Reshaping a nanobody interface against a HicB-like antitoxin

The target is a bacterial protein containing a HicB-like antitoxin domain, and the sequence used here may cover only part of it.

Target sequence: MTAMMTTQHVYRGYLFTIEYLAKDPIYSVDFPDIPQIITSGKTLTEAFANACEALDLCLESLDKLGQPAPPIRHRLLVQAA

Starting nanobody (VHH): QVQLQESGGGLVQPGGSLRLSCAASGFTFSRAFMSWVRQAPGEGREWVSSIMPRGGGAWYADSVKGRFTIARDNVKNTLYLLMDSLKSDDTAVYYCAKLELSRGRKSPDYWGQGTQVTVSS

Predicted complex (target, then binder):
Amino acid sequence: MTAMMTTQHVYRGYLFTIEYLAKDPIYSVDFPDIPQIITSGKTLTEAFANACEALDLCLESLDKLGQPAPPIRHRLLVQAA
Amino acid sequence: QVQLQESGGGLVQPGGSLRLSCAASGFTFSRAFMSWVRQAPGEGREWVSSIMPRGGGAWYADSVKGRFTIARDNVKNTLYLLMDSLKSDDTAVYYCAKLELSRGRKSPDYWGQGTQVTVSS
């Protein structure tokens, strides 16, 4: 979990990572507890914003459908700079 | 104006298959969280499946896992439900739904008119 092009973030209790994929190129978002979320951005800032927007949509939509939020099984780890 | 129009329902024998379609217009379909919800006679609405925007993943009710597949075609603005191994308990009106984010949002929920699926021998 220590790559120079990967950062860790938490939003609403959910861990997500943003990894730069040079071959695309793109900043790819991964939510280990919600693999259904697939999003990305052209910049780190855009990928972060898209991740938060996708999580908000997911949680609020599932709540409205009476479905439980996905369980949180991954925690933020201290990231070496 | 948001419009959702379901089609593809019908009468089918147990073990049969159907594909439901939902034609969508009046919003950016590829950016919407979309769902199928069904209602059997005399019962409340039961969530069936949902799919994330763009090419995201999907969720299924336990009662349909392994038998139903939700899909979207963002070019044709169409939501699908592929139903295999149908059982009598699947008999219901199936609705396509675009549900609004709840907190502080003012957009209403949108539902289609429904399409009837009847599984009978």
């Amino acid at each position: 979990m220590t790559a120079m092009m990967t950062t860790q973030h938490v939003y609403r209790g959910y861990l997500f990572t943003i990894e730069y994929l040079a071959k695309d190129p793109i900043y790819s978002v991964d939510f280990p507890d919600i693999p259904q979320i697939i999003t990305s951005g052209k910049t780190l800032t855009e990928a972060f914003a898209n991740a938060c927007e996708a999580l908000d949509l997911c949680l609020e939509s599932l709540d409205k459908l009476g479905q439980p939020a996905p369980p949180i099984r991954h925690r933020l780890l201290v990231q070496a700079a | 104006q948001v419009q959702l129009q379901e089609s593809g329902g019908g009468l089918v024998q147990p073990g049969g298959s159907l594909r439901l379609s939902c034609a969508a217009s009046g919003f950016t379909f590829s950016r919407a969280f979309m769902s199928w919800v069904r209602q059997a006679p005399g019962e409340g609405r039961e969530w069936v499946s949902s799919i994330m925007p763009r090419g995201g993943g999907a969720w299924y009710a336990d009662s349909v896992k392994g038998r139903f597949t939700i899909a979207r075609d963002n070019v044709k603005n169409t939501l699908y439900l592929l139903m295999d191994s149908l059982k009598s308990d699947d008999t219901a009106v199936y609705y396509c739904a675009k549900l609004e984010l709840s907190r502080g949002r003012k957009s209403p929920d949108y539902w289609g008119q429904g399409t009837q699926v009847t599984v009978s021998s």

All structures and binding effects described here are computed estimates, which only experiments could confirm. Residues are numbered sequentially along each chain, not by an antibody scheme.

The starting design sits against a target helix and a neighboring loop. On the helix, binder Phe33 in CDR1 covers target Leu57, Ser61 and Leu65, and the binder's Trp47 and Leu99 also lean on that last leucine. In CDR2, Met52 and Trp59 reach from target Gln36 to Cys58, while Arg54 and the Gly57 backbone form hydrogen bonds with the loop. CDR3 lays Leu101 against target Leu57 and Glu60 and pairs Asp109 with target Lys64. Each step changes the best design so far, called the incumbent, and is compared with it.

Step 1. F33Y+A58P ranks far worse. Binder Phe33 gains a hydroxyl within a largely hydrophobic patch, while Ala58 in CDR2, which only grazes target Gln36, becomes a proline that restricts the backbone. The variant has no reliable modelled placement, so its contacts are unknown and neither change can be singled out.

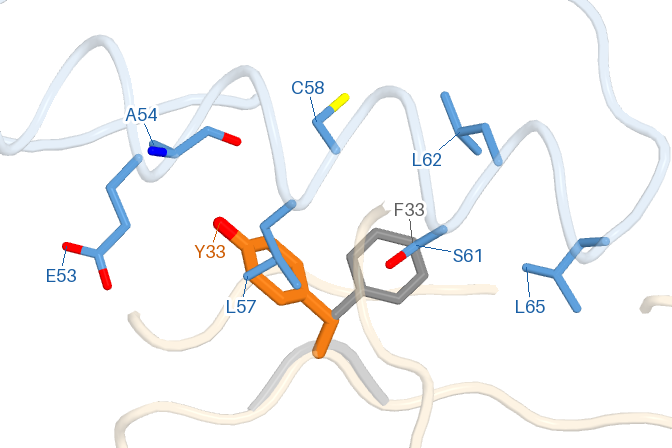
F33Y overlaid on the earlier pose near target Leu57, Ser61 and Leu65, with the old side chain gray, the new one orange and target residues blue. Throughout, dashed lines are the polar contacts of just the one model drawn; the text counts only contacts that most of the models share.

Step 2. With G56S, the modelled interaction gets weaker. Binder Gly56 in CDR2 only brushes target Gln36 and Ile38, and the serine version cannot be placed with confidence. Glycine needs little room and allows unusual backbone angles, either of which may matter here.

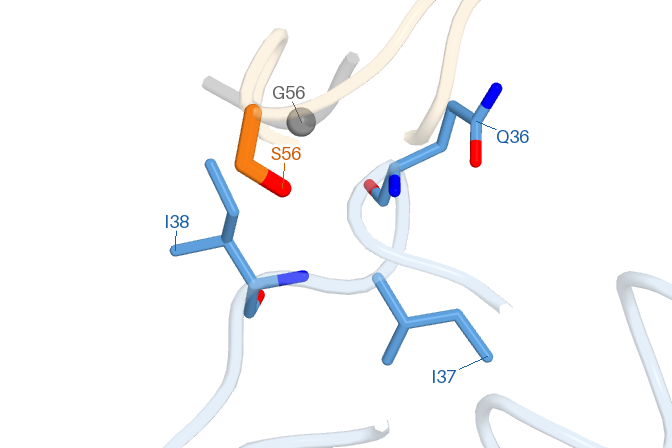
G56S overlaid on the earlier pose, beside target Gln36, Ile37 and Ile38.

Step 3. S35T+D109F comes out far behind in the prediction. Binder Ser35, in marginal contact with target Leu65, gains a methyl group, and Asp109 loses the charge behind its salt bridge to target Lys64. Losing that pairing is a plausible cost, but the changes come together and no dependable pose emerges.

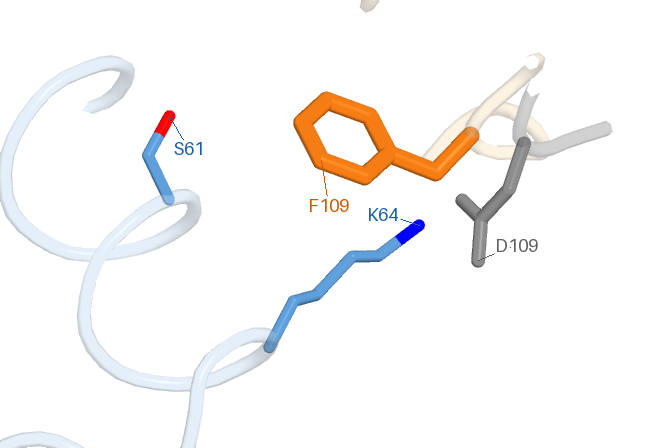
D109F with target Ser61 and Lys64.

Step 4. S50D is predicted to weaken binding. Binder Ser50 in CDR2 lies just within reach of target Leu65, and where the aspartate variant sits is uncertain. A carboxylate is costly to shield from water without a partner, so it may be a poor match for this leucine-rich surface.

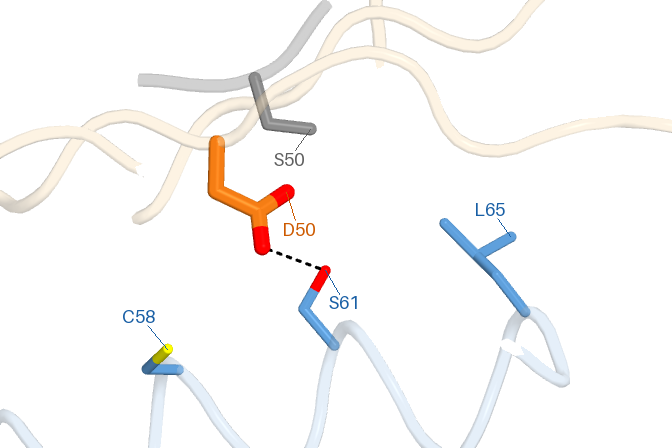
S50D with target Cys58, Ser61 and Leu65.

Step 5. F33I makes the modelled interaction much weaker. The binder's phenylalanine ring spans target Leu57, Ser61 and Leu65, whereas the isoleucine variant finds no convincing placement. Both side chains are hydrophobic, which suggests that the reach and flat shape of the ring count too.

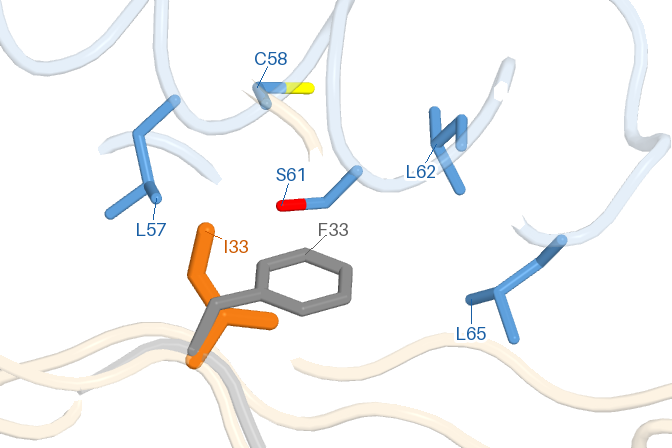
F33I overlaid on the earlier pose, near target Leu57, Ser61 and Leu65.

Step 6. G56D ranks far worse than the incumbent. Aspartate adds bulk and charge where the binder's glycine skims target Gln36 and Ile38, and the resulting pose is unreliable. Since neutral serine also falls behind, the simplest inference is that this position prefers no side chain, with charge perhaps an extra burden.

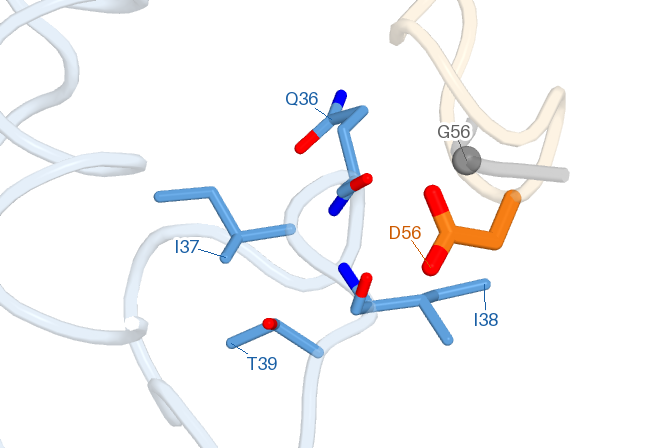
G56D overlaid on the earlier pose, beside target Gln36, Ile38 and Thr39.

Step 7. For S50T+L99Y, predicted binding is much weaker. Binder Leu99 rests against target Leu65, which binder Ser50 touches only lightly. Both replacements are larger and could crowd that spot, though without a trustworthy pose this is conjecture. The starting design is still the incumbent.

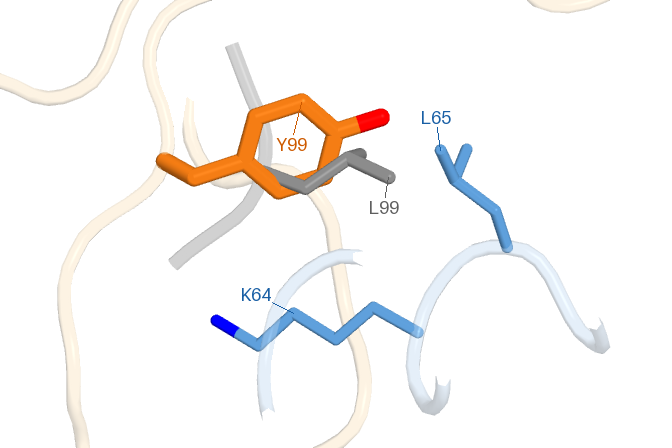
L99Y with target Lys64 and Leu65.

Step 8. F33Y+R54G comes out far ahead in the prediction, and both changes are carried forward. The nanobody shifts on the target. Its Tyr33 keeps the contact with target Leu57, leaves Ser61 and Leu65, and now lies against Glu53 and hydrogen-bonds to it. Binder Gly54 has no lasting contact, so the arginine's bond to target Thr39 is gone. Elsewhere, binder Ser50 meets target Leu57 and hydrogen-bonds to Ser61, binder Trp47 trades packing against target Gln67 for Ser61, and binder Met52 moves from target Gln36 and Cys58 to Asn50, Glu53 and Ala54. Tyrosine seems suited to a site where a leucine adjoins an acid. Yet F33Y also appears in step 1, so its value may depend on the accompanying change, and the credit belongs to the pair.

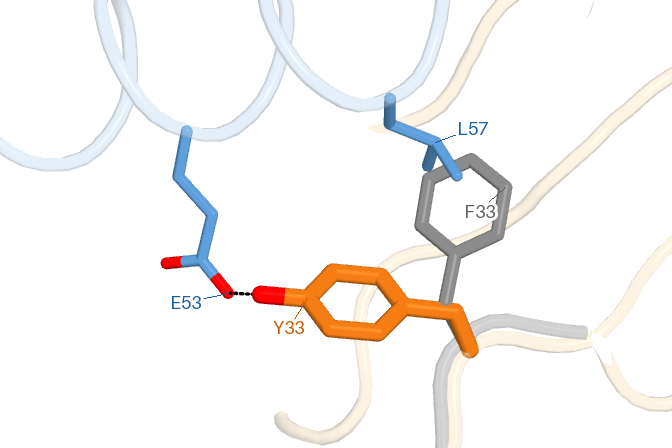
F33Y with target Glu53 and Leu57, the old binder overlaid on the new pose.

Step 9. M52F+P53V ranks far worse than the new incumbent. Binder Phe52 still touches target Ala54 but exchanges methionine's contacts with Asn50 and Glu53 for Thr39 and Leu57. Binder Val53, like the proline, hardly reaches target Glu53. The hydrogen bonds from binder Ser50 to target Ser61 and from the binder's Gly56 backbone to target Thr39 disappear, and binder Lys65 slides from target Gln36 to Ile38. A rigid ring may fit less well than flexible methionine, although losing the proline could also be responsible.

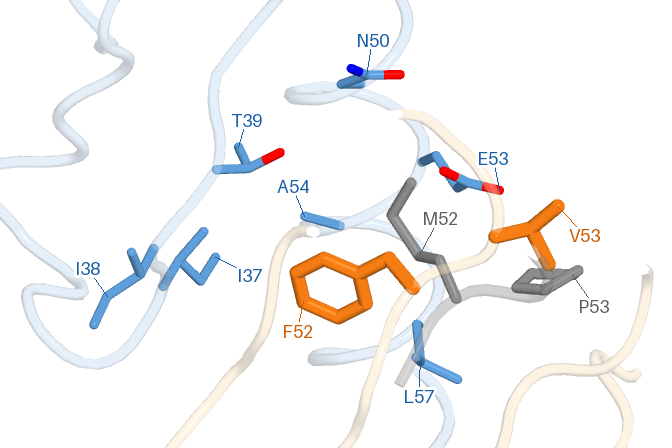
M52F+P53V with target Thr39, Asn50, Glu53, Ala54 and Leu57.

Step 10. Y33N is predicted to weaken binding greatly. Binder Asn33 still hydrogen-bonds to target Glu53 and touches Leu57, but it lacks the ring's packing against the glutamate. Binder Trp47 and Ser50 lose their hold on target Ser61. Binder Trp59 leaves target Leu62 and picks up Ala54 and Leu57, while binder Leu101 gains target Asp56. The hydrogen bond alone is apparently not enough, and the ring may help seat the surrounding interface.

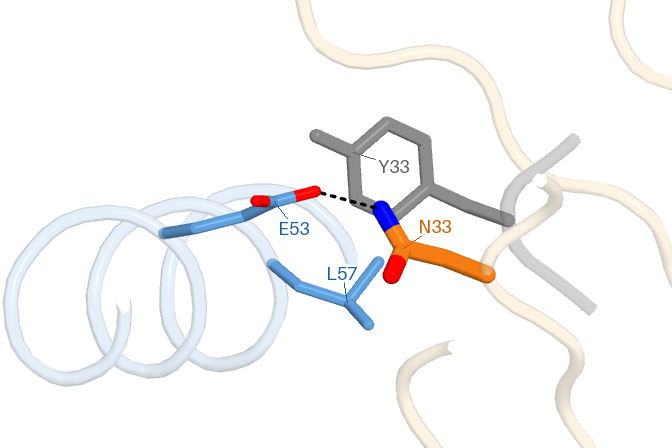
Y33N with target Glu53 and Leu57.

Step 11. P53S falls far behind in the prediction. Proline and serine at this binder position both make only glancing contact with target Glu53, so the contacts do not explain the result. Proline may hold CDR2 in a useful shape, which would also fit the outcome with valine in step 9.

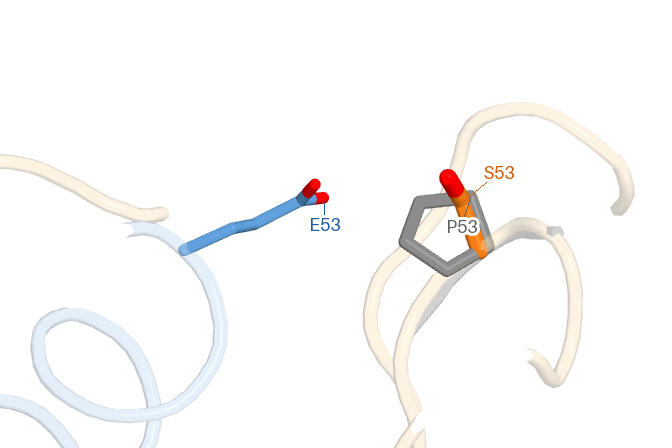
P53S with target Glu53.

Step 12. L99V+R103P ranks worse. In the incumbent's CDR3, Leu99 lies against target Ser61 and Lys64, whereas the shorter valine only grazes Leu57 and Lys64. Binder Arg103 has a salt bridge to target Asp56 and a backbone hydrogen bond to Glu60, and proline keeps neither. The bond from binder Ser102 to target Glu60 goes too. CDR3 appears to loosen its grip on the helix, but this step cannot divide the cost between the changes.

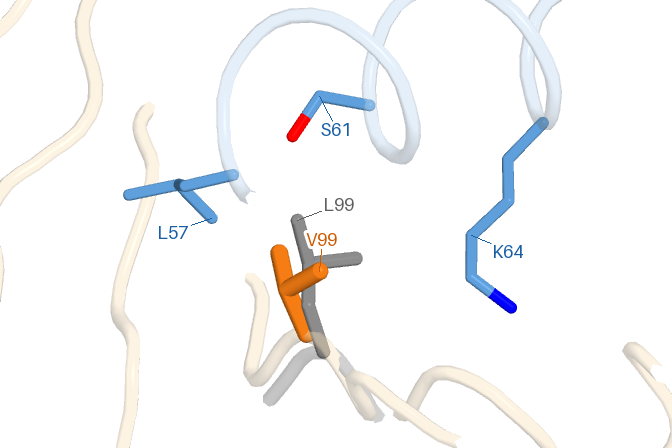
L99V with target Leu57, Ser61 and Lys64.

Step 13. With G57K+R103I, the modelled interaction gets much weaker. Binder Gly57, at the fringe of target Ile38 and Thr39, acquires a long charged side chain, while isoleucine cannot reproduce the salt bridge from binder Arg103 to target Asp56. Either could hurt, and the variant's placement is too uncertain to show what happens.

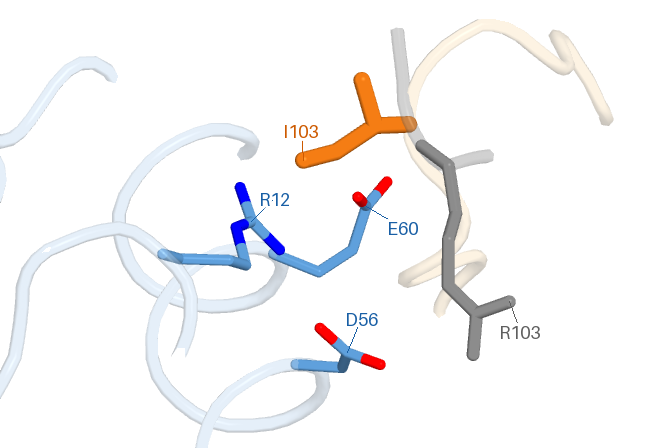
R103I overlaid on the earlier pose, near target Arg12, Asp56 and Glu60.

Step 14. L99V alone ranks far worse. No credible pose is found, but valine, which is shorter and branches next to the backbone, probably cannot match the binder leucine's fit against target Ser61 and Lys64. The setback is larger than in step 12, so that earlier loss cannot simply be blamed on removing binder Arg103. Why R103P softens it is unexplained.

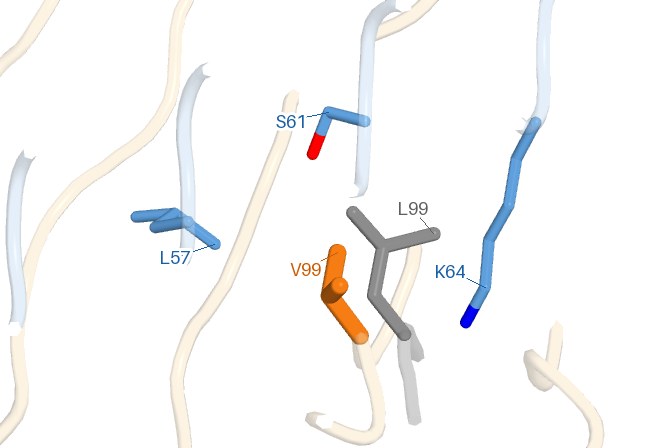
L99V beside target Leu57, Ser61 and Lys64.

Step 15. L99D is predicted to weaken binding sharply. Binder Asp99 stays against target Lys64 and forms a salt bridge with it, but it gives up Ser61 and brings a negative charge close to Glu60. Hydrogen bonds from the binder's Glu100 backbone to target Lys64 and from binder Ser102 to target Glu60 are lost, although binder Leu101 picks up target Asp56. Repulsion and the missing leucine shape probably outweigh the new ion pair, a reminder to check all the neighbors of an added charge.

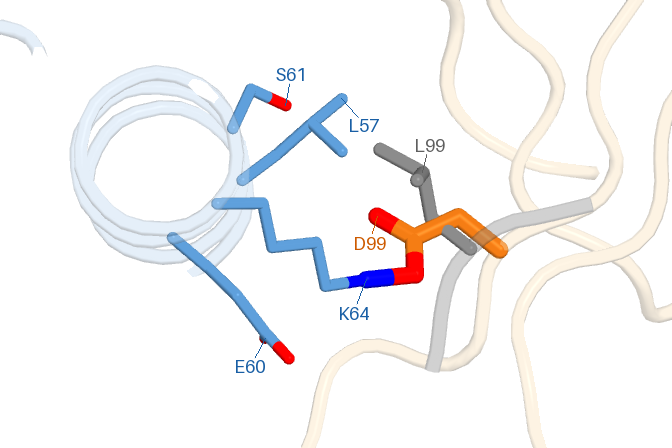
L99D with target Glu60, Ser61 and Lys64.

Step 16. W59V makes the modelled interaction much stronger and joins the incumbent. The binder's Trp59 covers target Gln36, Ile37, Cys58 and Leu62. Valine keeps Ile37 and Cys58, releases the others and adds Ala54, while binder Trp47 takes up target Leu62. Binder Asp62 loses its contact with target Gln36, and binder Lys65 its hydrogen bond to the backbone of target Pro35. A compact hydrophobic side chain may settle more easily between the target's loop and helix, enough to outweigh those losses.

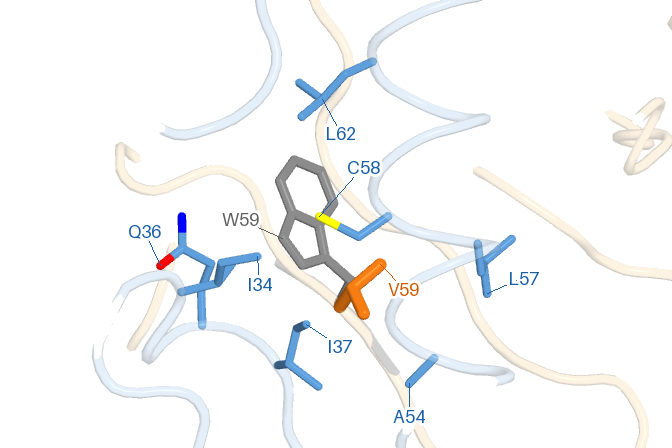
W59V with target Gln36, Ile37, Ala54, Cys58 and Leu62.

The best design overall carries F33Y+R54G+W59V. It ranks far better than the start, and its interface is predicted with confidence.

Final sequence: QVQLQESGGGLVQPGGSLRLSCAASGFTFSRAYMSWVRQAPGEGREWVSSIMPGGGGAVYADSVKGRFTIARDNVKNTLYLLMDSLKSDDTAVYYCAKLELSRGRKSPDYWGQGTQVTVSS

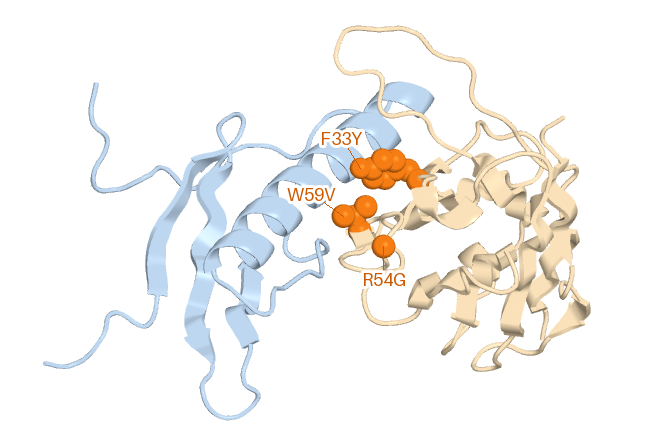
The whole final complex, with the target pale blue, the binder pale orange and the side chains that differ from the start as orange spheres.

Along the target helix, the predictions favor well-fitted hydrophobic side chains with polar partners beside them. Binder position 33 does best as tyrosine, in company with Gly54, offering a ring to target Leu57 and a hydrogen bond to Glu53. The binder's small, neutral Ser50 bonds to target Ser61, and its Met52 lies over target Asn50, Glu53 and Ala54. The framework takes part as well, with Trp47 against target Ser61 and Leu62, and binder Val37, Arg45 and Trp111 around target Leu65.

At the target loop, the favored design has a compact hydrophobic valine at binder position 59, flanked by backbone pairings from binder Ala58 to target Ile38 and from binder Tyr60 to target Gln36. In CDR3 it keeps Leu99 and Leu101 for packing, Glu100 and Ser102 for hydrogen bonds, and Arg103 and Asp109 for salt bridges to target Asp56 and Lys64, respectively. Neither bridge is tested alone, and binder Arg103 also sits near the like charge of target Arg12.

The predictions argue against trading the ring at binder position 33 for a smaller side chain, replacing Pro53, or making Leu99 shorter or acidic. In the starting pose, they also disfavor a side chain at binder position 56 and an acid at 50. Overall, they reward side chains sized to their site over sheer bulk or an added charge.